The target is the phosphohistidine phosphatase SixA from a candidate division Zixibacteria bacterium, or possibly one domain of it. The site lies mainly toward its C-terminus, where loops and strands present hydrophobic side chains bordered by charged ones.

Target sequence: MRFYIVRHAQAKSKEEDPERPLTEIGRQEIKQTGSLAAEREMKNVTKIFHSGKARAKETAELLAEHTNPDIKPEEAQGLQPKDDPKHWVDRLKNGEFAGDVAVVGHLPHVARLATHLLCKNADEDFFDPHGASIFCLEQDEDKKWLLKWMITPETT

Starting design, a 74-residue minibinder: SEDEEEAEKIRAQLEEAIQQLEDLEQQGGGFQIPSYDRLRKMIQKLSLEKLREFADLVQQVMAQQAAELARRRQ

Predicted starting complex, target first:
């Protein structure tokens, strides 16, 4: 089973737009990382969840378009910036999903979730992913999570 | 004790790996670490079990950073 953790793409500040939609740069970034992820088997994703915030929802929609366009992203609990990563750790441990799953969220939560899965009792933020970055975690036969790959957007 | 010797060995290896990871990031590796100083302080406090787990994670991240740099140079 693969589990994908995505930080939402670059969004407007609250001063520019209170709903904080994605910037044009942010849209280009997630299109880039989504297309690369599709080449690395993210086409097999079966569900994409997001926090419900506009920036996460829009990121999830663009991600679906570039990986598996048959998916309609869904809002889920436990993906807010300051949510406890244990919520999603427990959902994955309970074997709730039959196929590969992606979540689109926010710092610090996405970094803490990745660290918790890869290095059990670490509470420190090991990662600082750019917006639109994608972690691919893969579970082995012993239920251990391994970092299969990670993709960040390129800047020129 | 054997555990203390192993922990010290792993900490020394981790200090070298953290430095290498910082060097790779400066060369244009794509993944960023918030604070290498925090990582160095954290490994001094970890139990042997956590040191083994953290060493494995650092090696995985280093492998991905090195692979990404190699791809970007092609």
């Amino acid at each position: 089973m693969r589990f994908y953790i995505v930080r939402h793409a670059q969004a407007k500040s609250k001063e520019e737009d209170p709903e904080r939609p994605l910037t044009e740069i942010g849209r280009q970034e997630i299109k880039q990382t989504g297309s690369l992820a599709a080449e690395r088997e993210m086409k097999n994703v079966t569900k994409i969840f997001h926090s419900g915030k506009a920036r996460a929802k829009e990121t999830a929609e663009l991600l679906a378009e570039h990986t598996n366009p048959d998916i309609k992203p869904e809002e889920a609990q436990g993906l807010q910036p300051k949510d406890d990563p244990k919520h999603w750790v427990d959902r994955l441990k309970n074997g709730e999903f039959a196929g590969d799953v992606a979540v689109v969220g926010h710092l610090p939560h996405v970094a803490r979730l990745a660290t918790h899965l890869l290095c059990k009792n670490a509470d420190e933020d090991f990662f600082d992913p750019h917006g639109a970055s994608i972690f691919c975690l893969e579970q082995d036969e012993d239920k251990k999570w391994l970092l299969k790959w990670m993709i960040t957007p390129e800047t020129t | 004790s054997e555990d203390e010797e192993e922990a010290e060995k792993i900490r020394a290896q981790l200090e070298e790996a953290i430095q290498q990871l910082e060097d790779l990031e400066q060369q244009g590796g794509g993944f960023q670490i918030p604070s290498y100083d925090r990582l160095r302080k954290m490994i001094q406090k970890l139990s042997l079990e956590k040191l083994r787990e953290f060493a494995d994670l650092v090696q995985q991240v280093m492998a991905q950073q090195a692979a990404e740099l190699a791809r970007r140079r092609q």

At the start, the binder's loop at positions 30 to 34 lies along target residues D125 to D128 and reaches F135, M150 and T152. The binder's third helix runs past target F126 and the strand around L147. All structures here are computed, and every effect on binding is inferred from these models and their interfaces, not measured. Each trial is compared with the template, the best design up to that point.

## Trial 1: F31V, L57F and V61L

Together, F31V in the binder's loop and L57F and V61L in its third helix are predicted to destabilize the complex severely. In the template, F31 rests on target F127, F135, M150 and T152, L57 on L118, C119 and F126, and V61 on F126 and F127. The variant yields no reliable docking, so its contacts cannot be read and no single substitution can be blamed. The starting design remains the template.

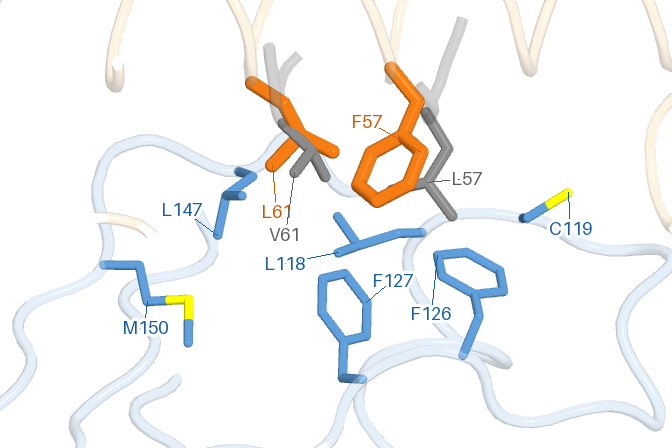
L57F and V61L near target L118, C119, F126 and F127, with old side chains in gray, new ones in orange and target residues in blue. Dashes in these pictures mark polar contacts in a single prediction; the text goes by what most predictions agree on, which may be fewer bonds.

## Trial 2: V61A

V61A is predicted to weaken binding. Valine packs against target F126 and F127, whereas with alanine the binder's placement becomes uncertain. A lone methyl group is probably too small to fill the space beside these rings. V61 stays.

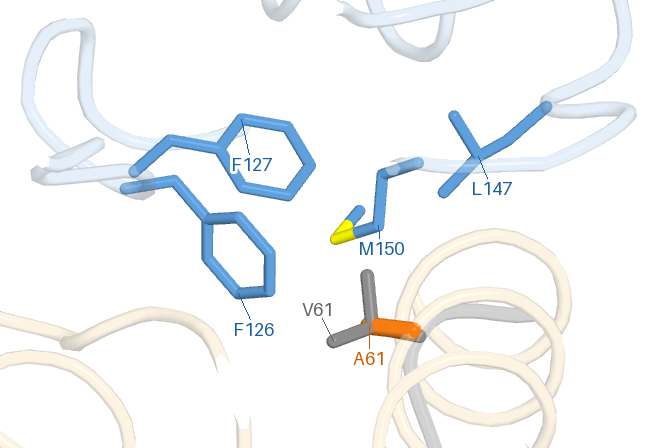
V61A with target F126, F127, L147 and M150.

## Trial 3: Q32R

For Q32R, in the loop, the predicted effect is positive. Glutamine holds target D128 only through a backbone-to-backbone hydrogen bond. Arginine keeps that bond, adds a salt bridge and a further hydrogen bond to D128, and packs against D128 and H130. Pairing with the acid appears to outweigh the positive charge of nearby target R7. This variant becomes the template.

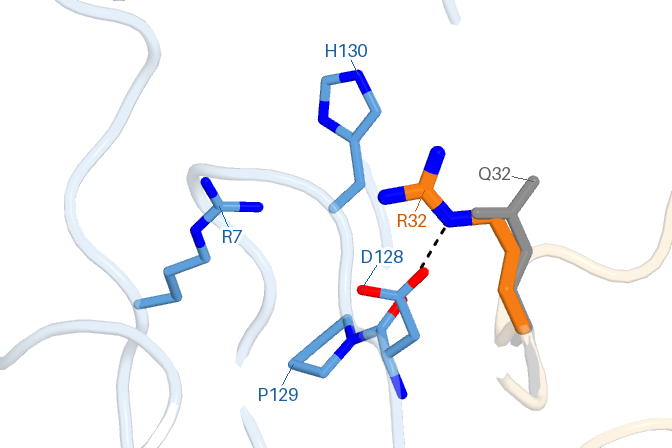
Q32R with target R7, D128, P129 and H130.

## Trial 4: E53A

E53A, in the third helix, is predicted to impair binding. The glutamate packs against target N121 and hydrogen-bonds to it, while alanine only grazes C119. Binder R32 also loses its packing on target H130. The short side chain likely leaves this edge of the interface unsupported, and the substitution is dropped.

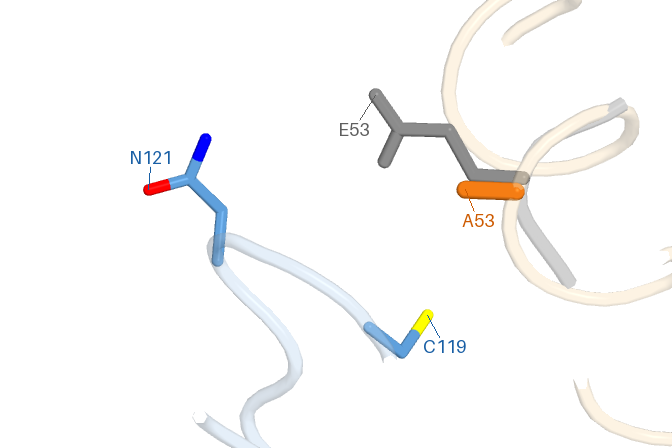
E53A with target C119 and N121.

## Trial 5: F31V

On its own, F31V is predicted to destabilize the complex. Phenylalanine spans target S133, F135, M150 and T152. Valine retains F135 and M150 and picks up F127, but no longer reaches S133 or T152. Binder Q60 gains packing on target L146, while neighboring R32 loses H130 and a hydrogen bond to the D128 backbone. The smaller side chain seems to underfill the patch in this template, which keeps F31.

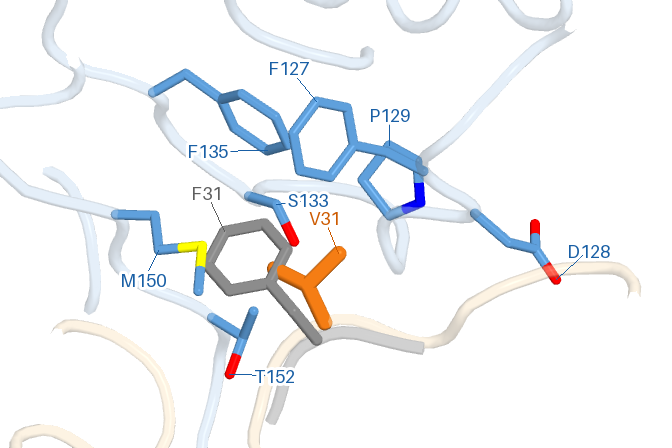
F31V with target F127, S133, F135, M150 and T152.

## Trial 6: E53Y

E53Y leaves predicted binding essentially unchanged. Tyrosine gives up the contacts with target N121 and lies against K120 instead. Elsewhere, binder F54 gains packing on target C119, while K50 loses N121 and R72 loses a hydrogen bond to the T152 backbone. Taken with E53A, this suggests that reaching the target loop matters more than the particular hydrogen bond. The template keeps E53.

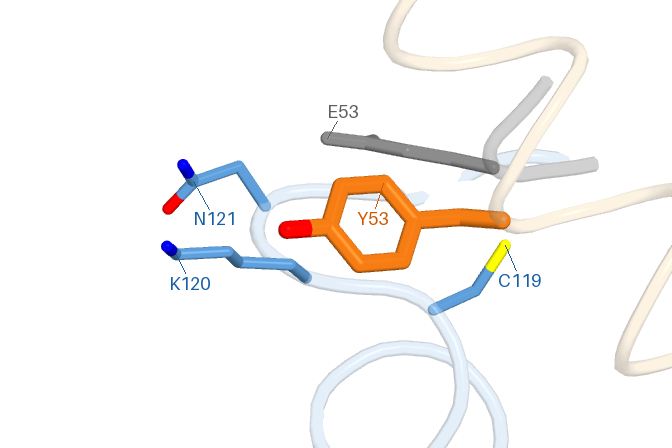
E53Y with target C119, K120 and N121.

## Trial 7: L39F, K50F and R72E

Combining L39F in the second helix with K50F and R72E in the third has a strongly negative predicted effect. In the template, L39 packs on target F126 and K50 on N121, while R72 hydrogen-bonds to T152 and the P153 backbone and lies against E154. The variant cannot be placed with confidence. Glutamate might be repelled by E154, or the new rings might crowd their surroundings, but the trial cannot separate these possibilities. None of the substitutions is kept.

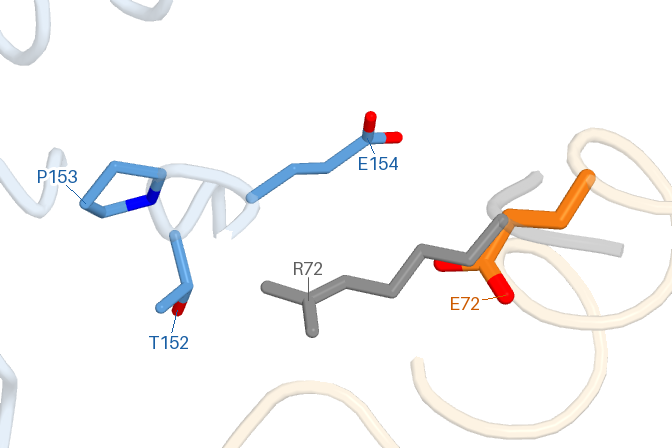
R72E with target T152, P153 and E154.

## Trial 8: F31Y

F31Y is predicted to weaken binding. Tyrosine still packs on target F135 and M150, adds F127 and hydrogen-bonds to the D128 backbone, but it loses S133 and T152, as valine did. The ring may shift to satisfy its hydroxyl group, with the new bond failing to repay the lost packing. The template is unchanged.

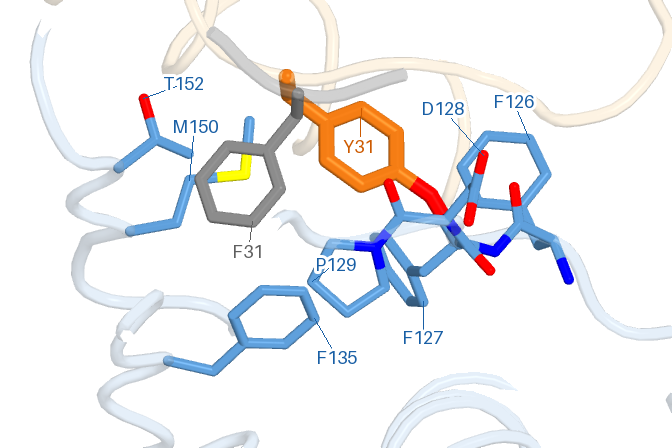
F31Y with target F127, D128, F135, M150 and T152.

## Trial 9: R71Y

The predicted effect of R71Y, near the end of the third helix, is negative. Arginine sits close to the like charge of target R40 but forms a salt bridge with E154. Tyrosine has neither interaction and packs on L36. Binder E68 gains a salt bridge with R40, and F54 gains packing on C119. Losing the E154 pairing may outweigh these gains, and R71 is retained.

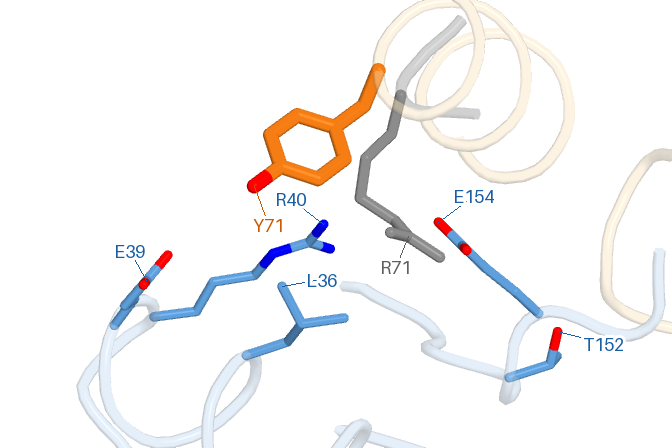
R71Y with target L36, E39, R40, T152 and E154.

## Trial 10: P34Y

P34Y, in the loop, is predicted to strengthen binding. Proline packs along target D125, F126, F127 and D128. Tyrosine packs only on D125 and F126, but the main chain now hydrogen-bonds to the F126 backbone. Proline has no amide hydrogen to donate, so the benefit may come from freeing the backbone as much as from adding a ring. The template now carries Q32R and P34Y.

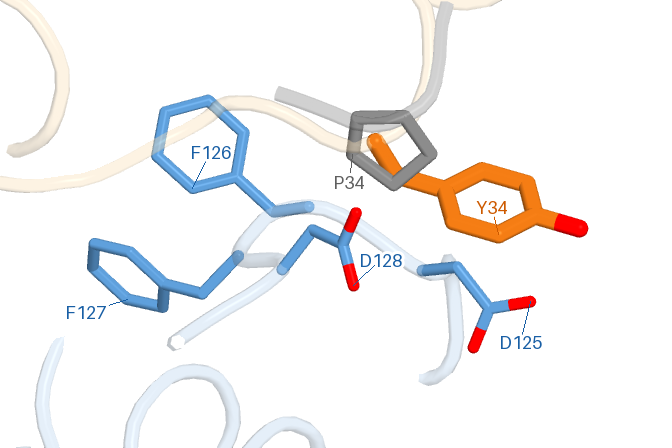
P34Y with target D125, F126, F127 and D128.

## Trial 11: V61F

V61F is predicted to impair binding greatly. Like valine, phenylalanine packs on target F126 and F127, and it extends to M150. Binder G30 gains a hydrogen bond to target T152 and L57 gains packing on F127, but F31 loses both F135 and M150. The rings at binder positions 31 and 61 appear to compete for the same space. The substitution is not adopted.

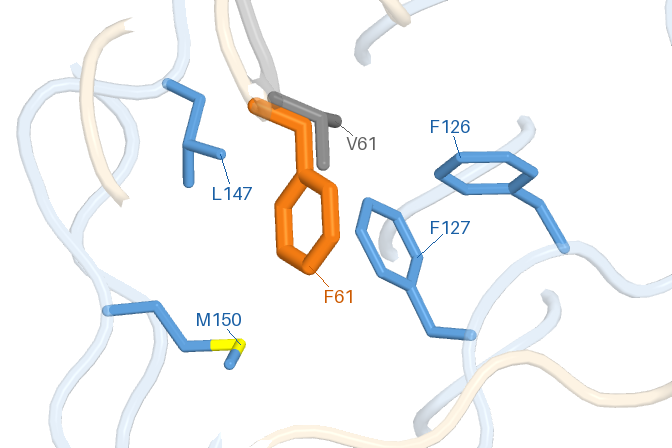
V61F with target F126, F127, L147 and M150.

## Trial 12: R32E

R32E is predicted to destabilize the complex markedly. The backbone hydrogen bond to target D128 and the packing on H130 survive, but the salt bridge gives way to two negative charges side by side. Binder R71 also loses its packing on target R40. With glutamine, arginine and glutamate now compared, charge complementarity with D128 is the likely explanation at this position. R32 stays.

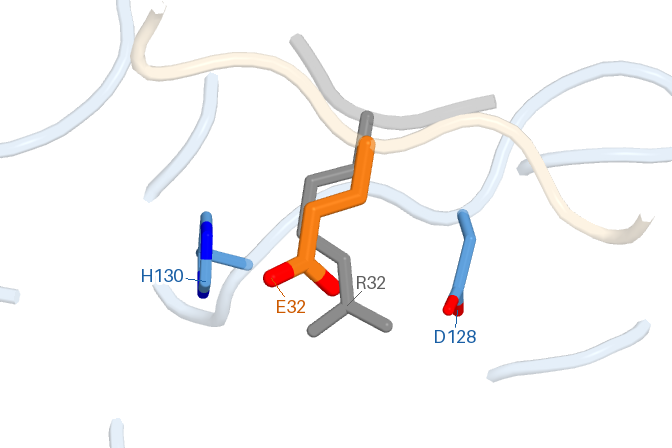
R32E with target D128 and H130.

## Trial 13: R71D

With R71D, the predicted effect is strongly negative. In the current template, arginine packs against target R40 despite their like charges. Aspartate might seem a natural partner for R40, yet it hardly reaches it and forms no salt bridge. Binder L57 loses target C119, while Q60 gains packing on L147. The short side chain may contribute, though the contacts do not explain so large a loss. The template stands.

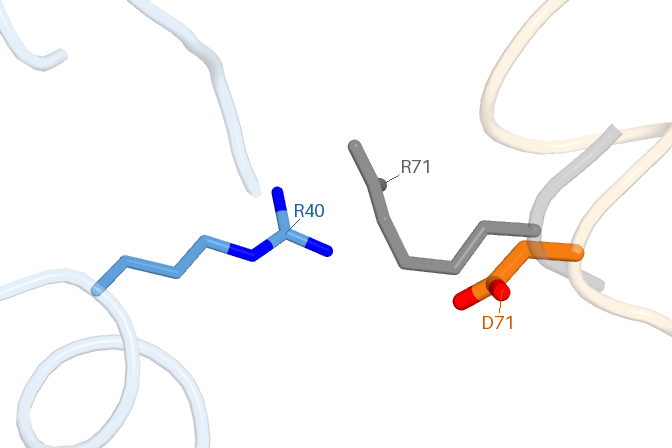
R71D with target R40.

## Trial 14: I33M

I33M, in the loop, is predicted to weaken binding substantially. Isoleucine packs on target F126. Methionine instead occupies the patch formed by P129, F135 and M150, and takes over the backbone hydrogen bond to D128 from binder R32. Binder F31 loses F135 and M150, while Y34 gains F127 and R38 gains D125. The loop seems to slip out of register, at a cost that the new contacts do not recover. I33 is kept.

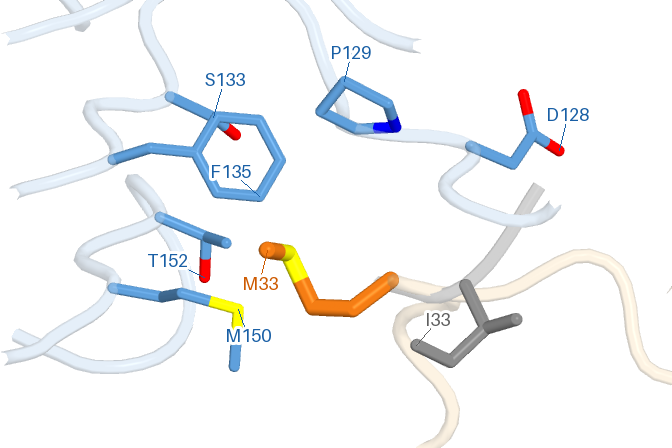
I33M with target D128, P129, F135 and M150, the old binder being laid onto the new pose.

## Trial 15: R71Q

R71Q is predicted to impair binding. Glutamine replaces arginine's packing on target R40 with a hydrogen bond and removes the like-charge pairing, so the contacts alone do not account for the result. Tyrosine, aspartate and glutamine all fall short of arginine, perhaps because its length and positive charge suit a region that also holds target E154. The template keeps R71.

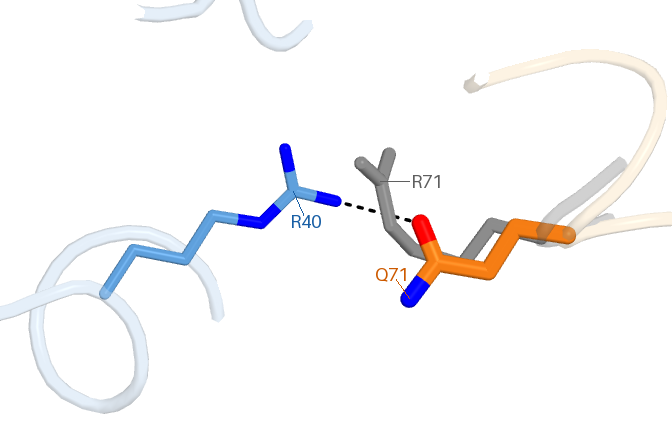
R71Q with target R40.

## Trial 16: I18M, F31V and V61F

Made together, I18M, F31V and V61F are predicted to stabilize the complex greatly. Position 18, in the first helix, has no consistent target contact before or after. V31 gives up target S133 and T152 but holds F127, F135 and M150 and adds P129. F61 keeps F126 and F127 and reaches M150. Binder Q64 gains a hydrogen bond to the target L147 backbone, and E68 gains packing on I151 and a hydrogen bond to the T152 backbone, while R71 loses its packing on R40.

F31V and V61F were each unfavorable alone. A plausible reading is that valine makes room for the ring at 61, which in turn fills space that valine leaves empty. A contribution from I18M cannot be excluded. All three substitutions are carried forward.

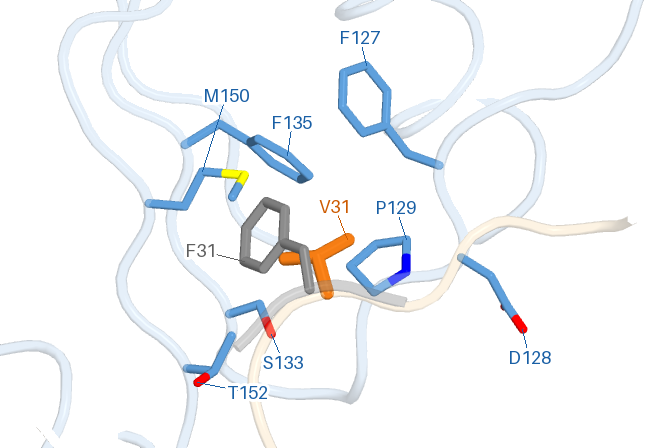
F31V with target F127, P129, S133, F135, M150 and T152.

## What the target wants from a binder

The best design overall comes from trial 16 and carries I18M, F31V, Q32R, P34Y and V61F. It is predicted to bind much more strongly than the starting design, with a confidently modelled interface.

Final design: SEDEEEAEKIRAQLEEAMQQLEDLEQQGGGVRIYSYDRLRKMIQKLSLEKLREFADLVQQFMAQQAAELARRRQ

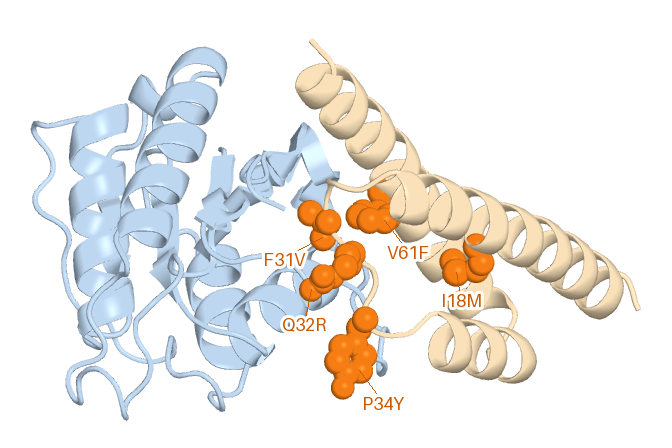
The whole final complex, with the target in pale blue, the binder in pale orange and the side chains that differ from the start as orange spheres.

The predictions favor a hydrophobic center over target F126, F127, F135 and M150. Binder I33, L39, F54, L57, V58 and F61 surround F126, while V31 and F61 share F127 and M150. Positions 31 and 61 are best chosen as a pair, with one phenylalanine and one valine. The favored design puts the ring at 61.

In the loop, the models prefer arginine at 32 to pair with target D128, isoleucine at 33, and tyrosine at 34 with its backbone bonded to F126. Along the third helix, they favor a side chain at 53 long enough to reach target K120 or N121, and arginine at 71. Binder D56 pairs with target K144, Q60 and Q64 hydrogen-bond to the strand backbone at L147 and K148, and E68 and R72 hold the segment from I151 to E154, although none of these positions is tested alone.

The predictions argue against phenylalanine or valine at both 31 and 61, tyrosine at 31, an acid at 32, methionine at 33, alanine at 53 or 61, and replacing R71 merely to remove its like-charge contact with target R40.